Let's begin with a glycine in a helix. With no side chain to cover it, it leaves a shallow hollow where a binder can reach the backbone itself. This one belongs to our target, the anti-sigma F factor antagonist from a Syntrophomonadaceae bacterium, and the binder facing it was a nanobody. Every structure you will hear about was computed, and every change in binding was a prediction rather than a measurement.

Here is the target: MHVEIEAIRDTLMARIKGEIDLATADELREIIDGRLKNKGYKAVILELSGVSFIDSSGLGFILGRYKKIKGQGGMMYIVGARPSVSRLLEVSGITKLIPVYASEHEVIQR

And here is the starting nanobody: QVQLVETGGGLVQPGGSLRLSCTASGFSVSDYWMTWYRQAPGKQRELVAVIDNEDGSANYTDSVRGRFTISRDNTKNMVYLQMNSLKPEDTAVYYCNVIGRDSWGQGTQVTVSS

Predicted structure:
């Protein structure tokens, strides 16, 4: 599991590669939450094109970060989810809470 | 084997209340985000409520916010849905589950009718 964090103005971009599961979710949580404490962010983008698998713990990680950014008055977006991950987000109902797009250019201000 | 058994459904008049129970086995409800979903006749199953395994806080869809309360009892390994101010549009089969799991119990029927 690998994550690259980038700040673009008031947006925090997290590019995740590998699996988001019970073994990796706690580390990912600490990394992203540590950057959110620097505050001022209006959006978090989870870029998931490098993610091959998400389990229930991984979905809890996503929902937990959504709750945190919403509590700061911001918004979360998911971009680049592969078909298997996108289907999981849809059947779980997460897509009714968190917008999902094909790429980050659909979210980043033009 | 992971199993979730929903109980507590029934027939109730508009404005009434019901408390649904979900008994879990094969895993601990404290380890996962636990959910309630519902499926009305002819409609897709929809998320109703979630409870956070990190701090135990809850979130709800707009149609039930303020009327429904999700909770859990880690000692009994159970999840609950308290439903107040019930409306005919709440009529559905209700399911509990672990977030993201694609295997479902029998559910429990809730019918709100005058």
């Amino acid at each position: 599991m690998h994550v690259e964090i980038e700040a673009i103005r008031d947006t925090l971009m997290a590019r995740i590669k590998g699996e988001i599961d019970l073994a990796t979710a706690d580390e990912l949580r600490e990394i992203i939450d540590g950057r959110l404490k620097n505050k001022g962010y209006k959006a978090v983008i989870l870029e998931l094109s490098g993610v091959s698998f998400i389990d229930s713990s991984g979905l809890g990680f996503i929902l937990g970060r959504y709750k945190k950014i919403k509590g700061q008055g911001g918004m979360m977006y998911i971009v680049g989810a592969r078909p298997s991950v996108s289907r999981l987000l849809e059947v779980s109902g997460i897509t009714k809470l968190i917008p999902v797009y094909a790429s980050e250019h659909e979210v980043i201000q033009r | 084997q992971v199993q979730l058994v929903e109980t507590g459904g029934g027939l109730v008049q508009p404005g009434g209340s019901l408390r649904l129970s979900c008994t879990a086995s094969g895993f601990s409800v404290s380890d996962y985000w636990m959910t309630w979903y519902r499926q009305a006749p002819g409609k897709q199953r929809e998320l109703v409520a979630v409870i956070d395994n990190e701090d135990g806080s809850a979130n709800y869809t707009d149609s039930v916010r303020g009327r429904f309360t999700i909770s859990r009892d880690n000692t009994k390994n159970m999840v609950y849905l308290q439903m107040n101010s019930l409306k005919p549009e709440d009529t559905a089969v209700y399911y509990c589950n672990v977030i993201g799991r694609d295997s479902w119990g029998q559910g429990t029927q809730v019918t709100v009718s005058s």

I'll number straight along each chain, without an antibody numbering scheme. Our glycine is the target's G60, in a helical stretch with S56, L59, L63, G64, R65, Y66 and K67. The target's S92 and L97 lie nearby.

At the start, the binder's W33, in CDR1, covered G60, L63 and G64 and hydrogen-bonded to the G60 backbone, while its neighbour Y32 rested on S56. From CDR3, I99 lay against L59 and L63 and made a backbone hydrogen bond to S56. The framework residue Y37 held S92. CDR2 supplied the charges: E54 paired with the target's R65, D52 and D55 paired with K67, and S57 hydrogen-bonded to that same lysine. Each candidate was built on the best design so far, which I'll call the baseline, and was compared with it.

Introduce W33G, and what you got was a decline in predicted binding. The tryptophan had spread over the target's G60, L63 and G64, and with glycine in its place the complex could not be modelled reliably. Presumably a surface so short of side chains needed the binder to supply the bulk. The baseline kept W33.

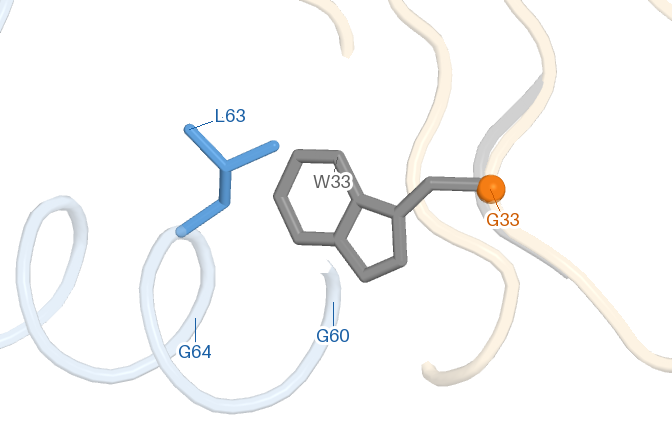
W33G laid onto the earlier design's pose near the target's G60, L63 and G64, with the old side chain in gray, the new one in orange and the target's residues in blue. Each close-up shows one of several predicted models, with close polar atoms joined by dashes; the text counts only contacts that most of the models share.

The binding call for I99S was a predicted loss. Isoleucine had given the target's L59 and L63 a hydrophobic partner, and the serine version found no dependable pose. A small polar side chain would probably leave those leucines poorly covered, so I99 stayed.

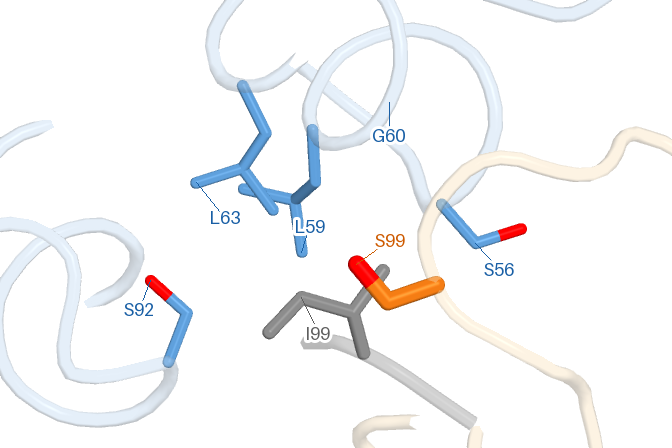
I99S, with the target's S56, L59, G60, L63 and S92.

The binder with R101M came out comparable to the baseline in predicted binding. This CDR3 arginine had only grazed the target's S56, so it may have had little to lose. But the methionine version's pose was uncertain, and I would not lean on that tie. The substitution was left behind.

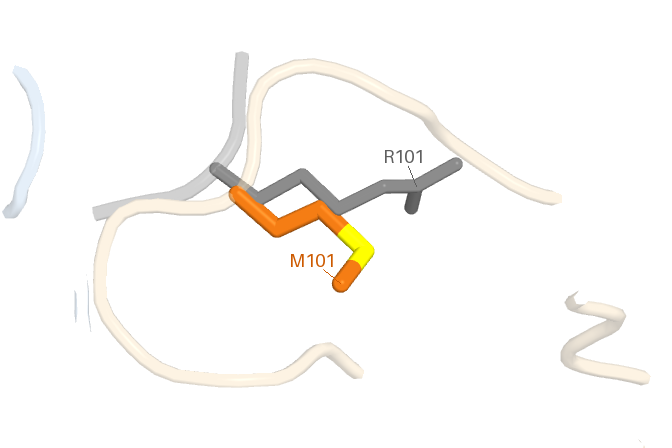
R101M, with no target residue close enough to be drawn.

With N59T, what you got was an improvement in predicted binding. The CDR2 asparagine had made no lasting contact, whereas threonine settled against the target's L97. Its methyl group plausibly suited a leucine better than an amide did. Elsewhere, the binder's E54 picked up a salt bridge to R29, which may also have helped. T59 entered the baseline.

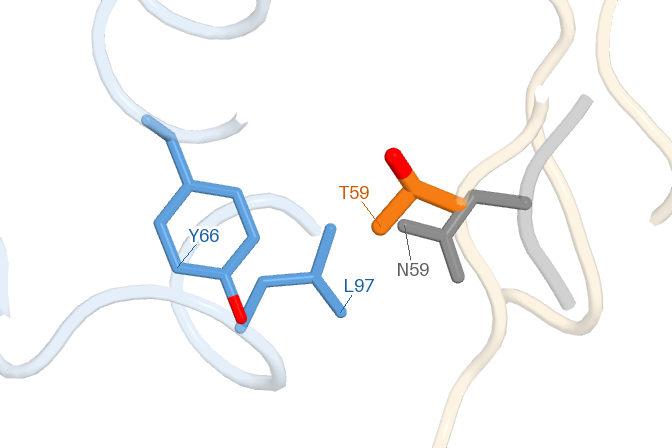
N59T, with the target's Y66 and L97.

For Y32W+G100K, the predicted call was a large loss. Y32 had rested on the target's S56, and G100, in CDR3, had brushed S56, L59, L88 and S92. With both enlarged, no trustworthy pose emerged. Crowding was a reasonable guess, but this candidate could not tell us which substitution was responsible, and neither was kept.

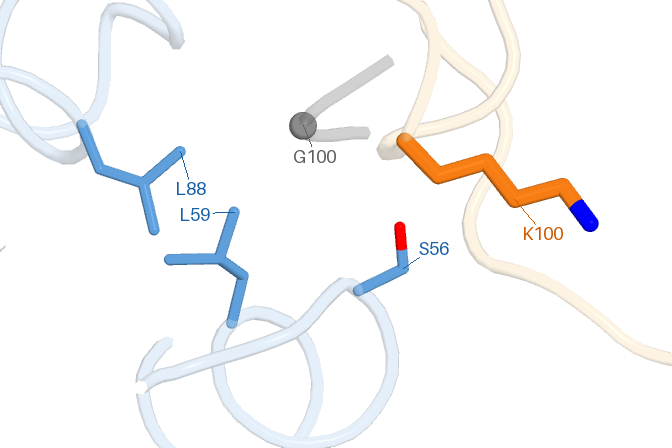
G100K laid onto the earlier design's pose, with the target's S56, L59 and L88.

The binder with D52G was predicted to bind more strongly than the baseline. Now look at what it gave up: the salt bridge from D52 to the target's K67, and with it the bonds from D55 and S57 to that lysine. Glycine made no stable contact itself, but the backbone of the binder's A58 now hydrogen-bonded to K67. Perhaps the loop sat more comfortably this way, and exposed salt bridges often contribute little because water competes for both partners. G52 was carried forward.

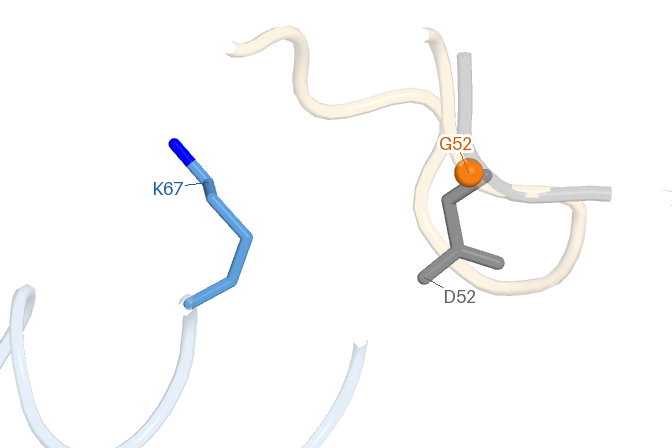
D52G, with the target's K67.

Introduce T59N, restoring the asparagine, and predicted binding declined. Threonine's contact with the target's L97 gave way to glancing touches on Y66, K67 and L97. The binder's S57 came to rest against K67, evidently without making up the difference. That supported the idea that the fit against L97 mattered, and T59 remained.

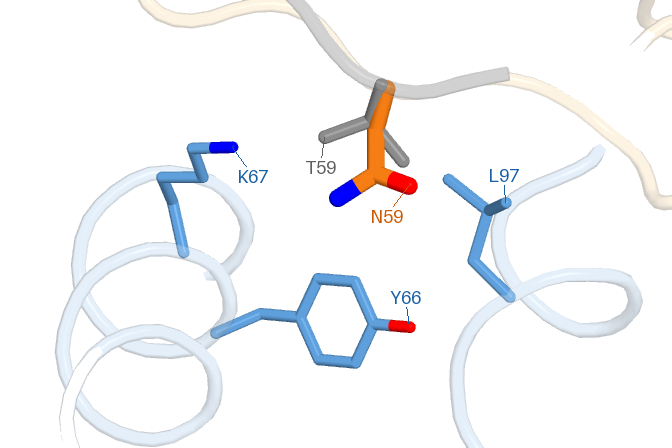
T59N, with the target's Y66, K67 and L97.

The call for S57T was no change in predicted binding. By now this CDR2 serine only skimmed the target's K67, and threonine did the same. The extra methyl group apparently found nothing to do, so the baseline kept its serine.

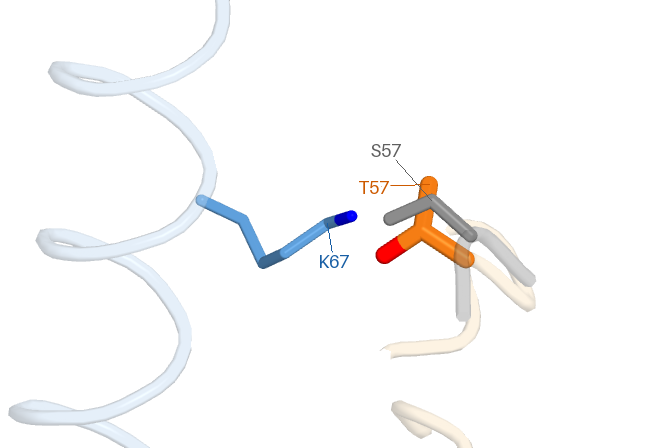
S57T, with the target's K67.

The binder with G100D was a far weaker predicted hit than the baseline. Glycine had lain lightly against the target's S56, L59 and L88, and with aspartate there was no credible pose. A carboxylate would be costly to bury beside leucines, although simple lack of room could have explained it too. G100 stayed.

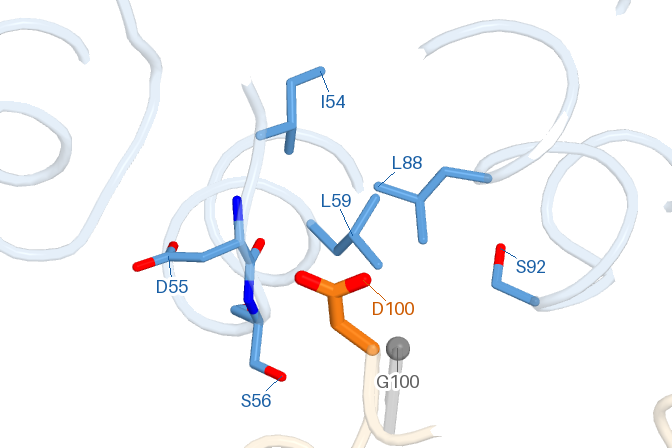
G100D laid onto the earlier design's pose, with the target's I54, D55, S56, L59, L88 and S92.

Put in V98Y, and what you got was better predicted binding. This CDR3 valine had hardly reached the target's S56, whereas the tyrosine lay firmly against it. The binder's Y32, whose contact with S56 had faded along the way, regained it, and T59 added a hydrogen bond to K67. The larger ring seemed to fill a gap and may have steadied the whole interface. Y98 joined the baseline.

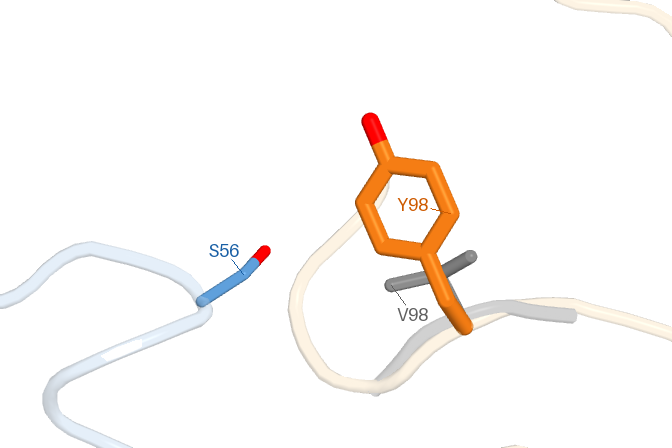
V98Y, with the target's S56.

The binding call for G100S was a large predicted loss. Once again, glycine's light touch on the target's S56, L59 and L88 gave way to a complex that could not be placed with confidence. Serine is small and neutral, so charge could not be the whole story here. Either space was very tight or the loop needed a backbone shape that glycine adopts most easily. The substitution was dropped.

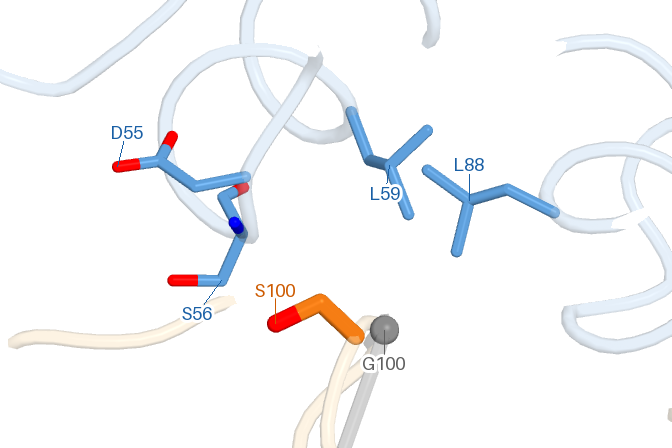
G100S, with the target's D55, S56, L59 and L88.

The binder with T59N, now on the baseline carrying Y98, was a much weaker predicted hit. Asparagine leaned on the target's Y66 and the binder's S57 leaned on K67, but threonine's contact with L97 and its hydrogen bond to K67 were both gone. The penalty was steeper than before, possibly because threonine had been doing more in this background. T59 was retained.

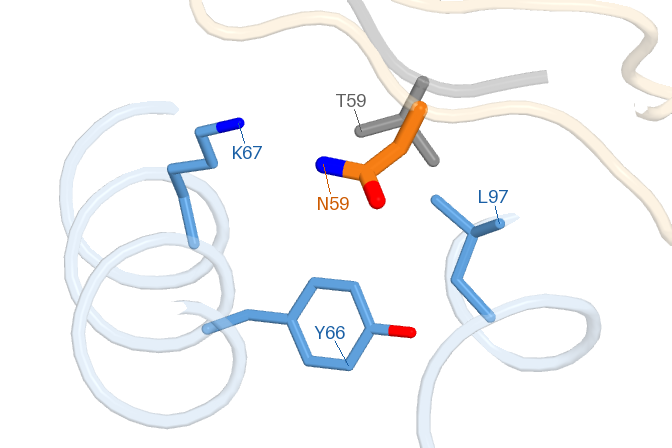
T59N, with the target's Y66, K67 and L97.

Introduce W33Y+G52S, and you got an improvement in predicted binding. Tryptophan had been lying across the target's G60, L63, G64 and K67. Tyrosine covered less, just G60 and L63, but it hydrogen-bonded to the backbone of G64 as well as G60. S52, like the glycine before it, had no consistent partner, and T59 lost its hydrogen bond to K67. It is tempting to credit the tyrosine, whose hydroxyl suits exposed backbone, but the serine could have helped shape CDR2, and neither was tested alone. Both went into the baseline.

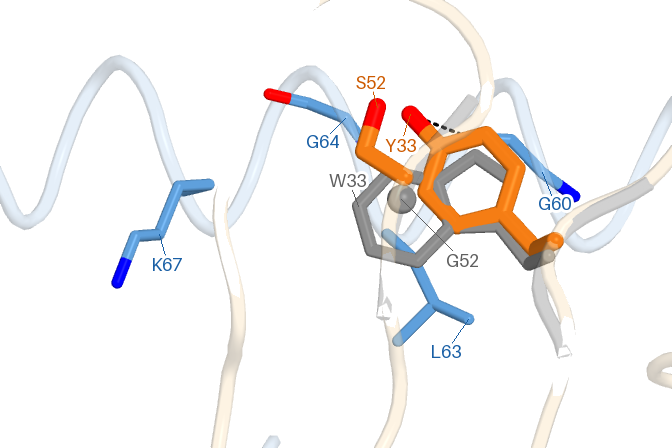
W33Y+G52S, with the target's G60, L63, G64 and K67.

The predicted call for Y33Q+G100N was a heavy loss, and the model offered no reliable pose. Glutamine could still form hydrogen bonds, but it had no ring to lay over the target's G60 and L63. Asparagine added bulk where glycine had just brushed S56 and L59. Given the earlier results at position 100, that alone might have been enough, so we learned little about glutamine. Neither was adopted.

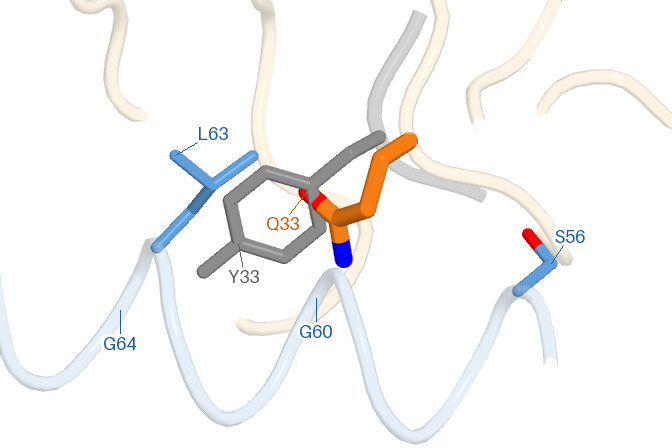
Y33Q, with the target's S56, G60, L63 and G64.

The binder with G100A was weaker than the baseline in predicted binding. This one let us see what might be going on. Alanine made fuller contact with the target's S56 and L59 than glycine had, yet next door the binder's I99 lost its backbone hydrogen bond to S56. Even a methyl group, it seemed, pushed the loop out of position, which would also fit the larger residues tried here. Glycine kept its place.

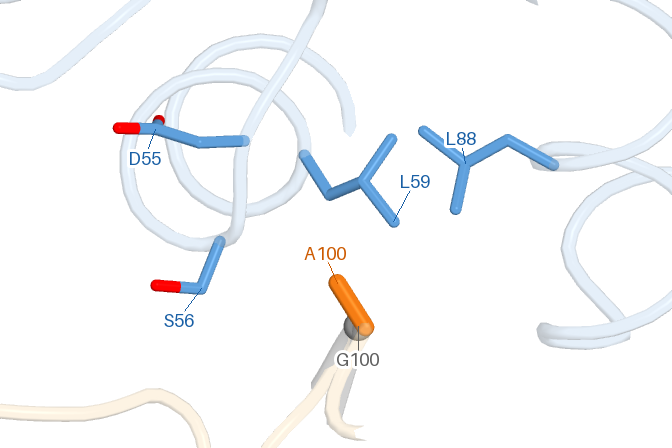
G100A, with the target's D55, S56, L59 and L88.

With I99M, what you got was a steep decline in predicted binding. Methionine still lay against the target's L59 and L63, but the backbone hydrogen bond to S56 disappeared. So being hydrophobic was not sufficient. Isoleucine's compact, branched shape probably both covered the leucines and held the backbone in place, a combination that neither serine nor methionine offered. I99 stayed.

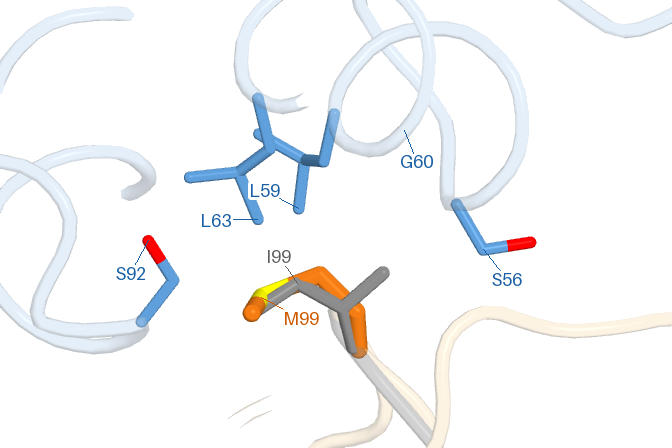
I99M, with the target's S56, L59, G60, L63 and S92.

The binding call for Y98F was no predicted change. Phenylalanine rested on the target's S56 just as tyrosine had, suggesting that the ring did the work and the hydroxyl was dispensable. With nothing gained, the baseline kept Y98.

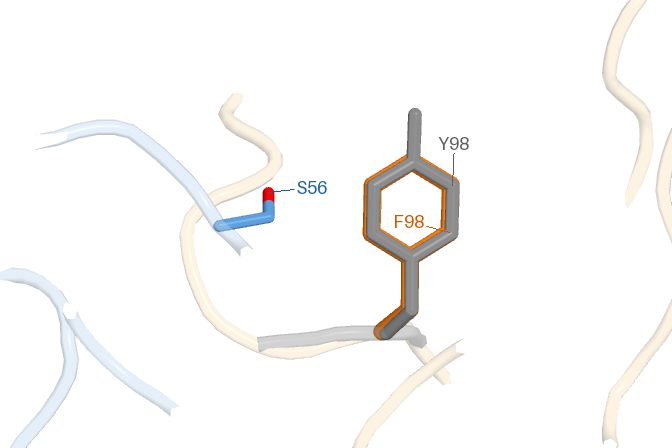
Y98F, with the target's S56.

The binder with Y33F+Y98S was a weaker predicted hit than the baseline. F33 covered the target's G60, L63 and G64 but, lacking a hydroxyl, made no hydrogen bonds to their backbone. S98 no longer held on to S56. Either loss could have mattered, and the pairing prevented us from dividing the blame. Both substitutions were set aside.

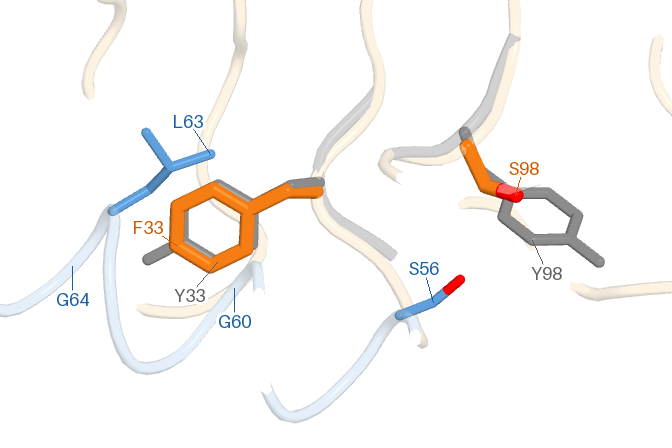
Y33F+Y98S, with the target's S56, G60, L63 and G64.

The best design overall was therefore the one reached with W33Y+G52S. Relative to the start it carried W33Y+D52S+N59T+V98Y, its predicted binding was far better, and its interface was modelled with confidence.

Here is its sequence: QVQLVETGGGLVQPGGSLRLSCTASGFSVSDYYMTWYRQAPGKQRELVAVISNEDGSATYTDSVRGRFTISRDNTKNMVYLQMNSLKPEDTAVYYCNYIGRDSWGQGTQVTVSS

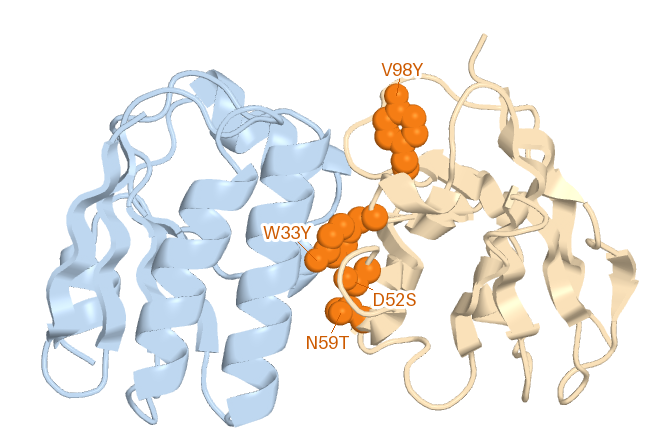
The whole final complex, with the target in pale blue, the binder in pale orange and the side chains that differ from the start as orange spheres.

So what did this target want from a binder? Over its G60 and G64, the predictions favored an aromatic ring at binder position 33 that could also hydrogen-bond to backbone, with tyrosine in the best design. Around the target's S56, L59 and L63, they favored a particular CDR3 arrangement: a tyrosine or phenylalanine ring at 98, isoleucine at 99 with its backbone bonded to S56, and glycine at 100. At binder position 59 they preferred threonine to asparagine, probably for its fit against L97.

Around that core, the binder's Y32 rested on S56, Y37 held S92, L47 lay against G93 and L97, and E54 paired with R65 while touching R29, though none of these was tested alone. The target's K67 was met by the backbone of A58, and a small neutral residue at binder position 52 did well without any salt bridge.

The predictions argued against stripping away the ring at 33, swapping the isoleucine at 99 for something smaller or more flexible, and putting even a small side chain at 100. Above all, they favored a close fit to that glycine-bearing helix, with the backbone hydrogen bond to S56 left undisturbed.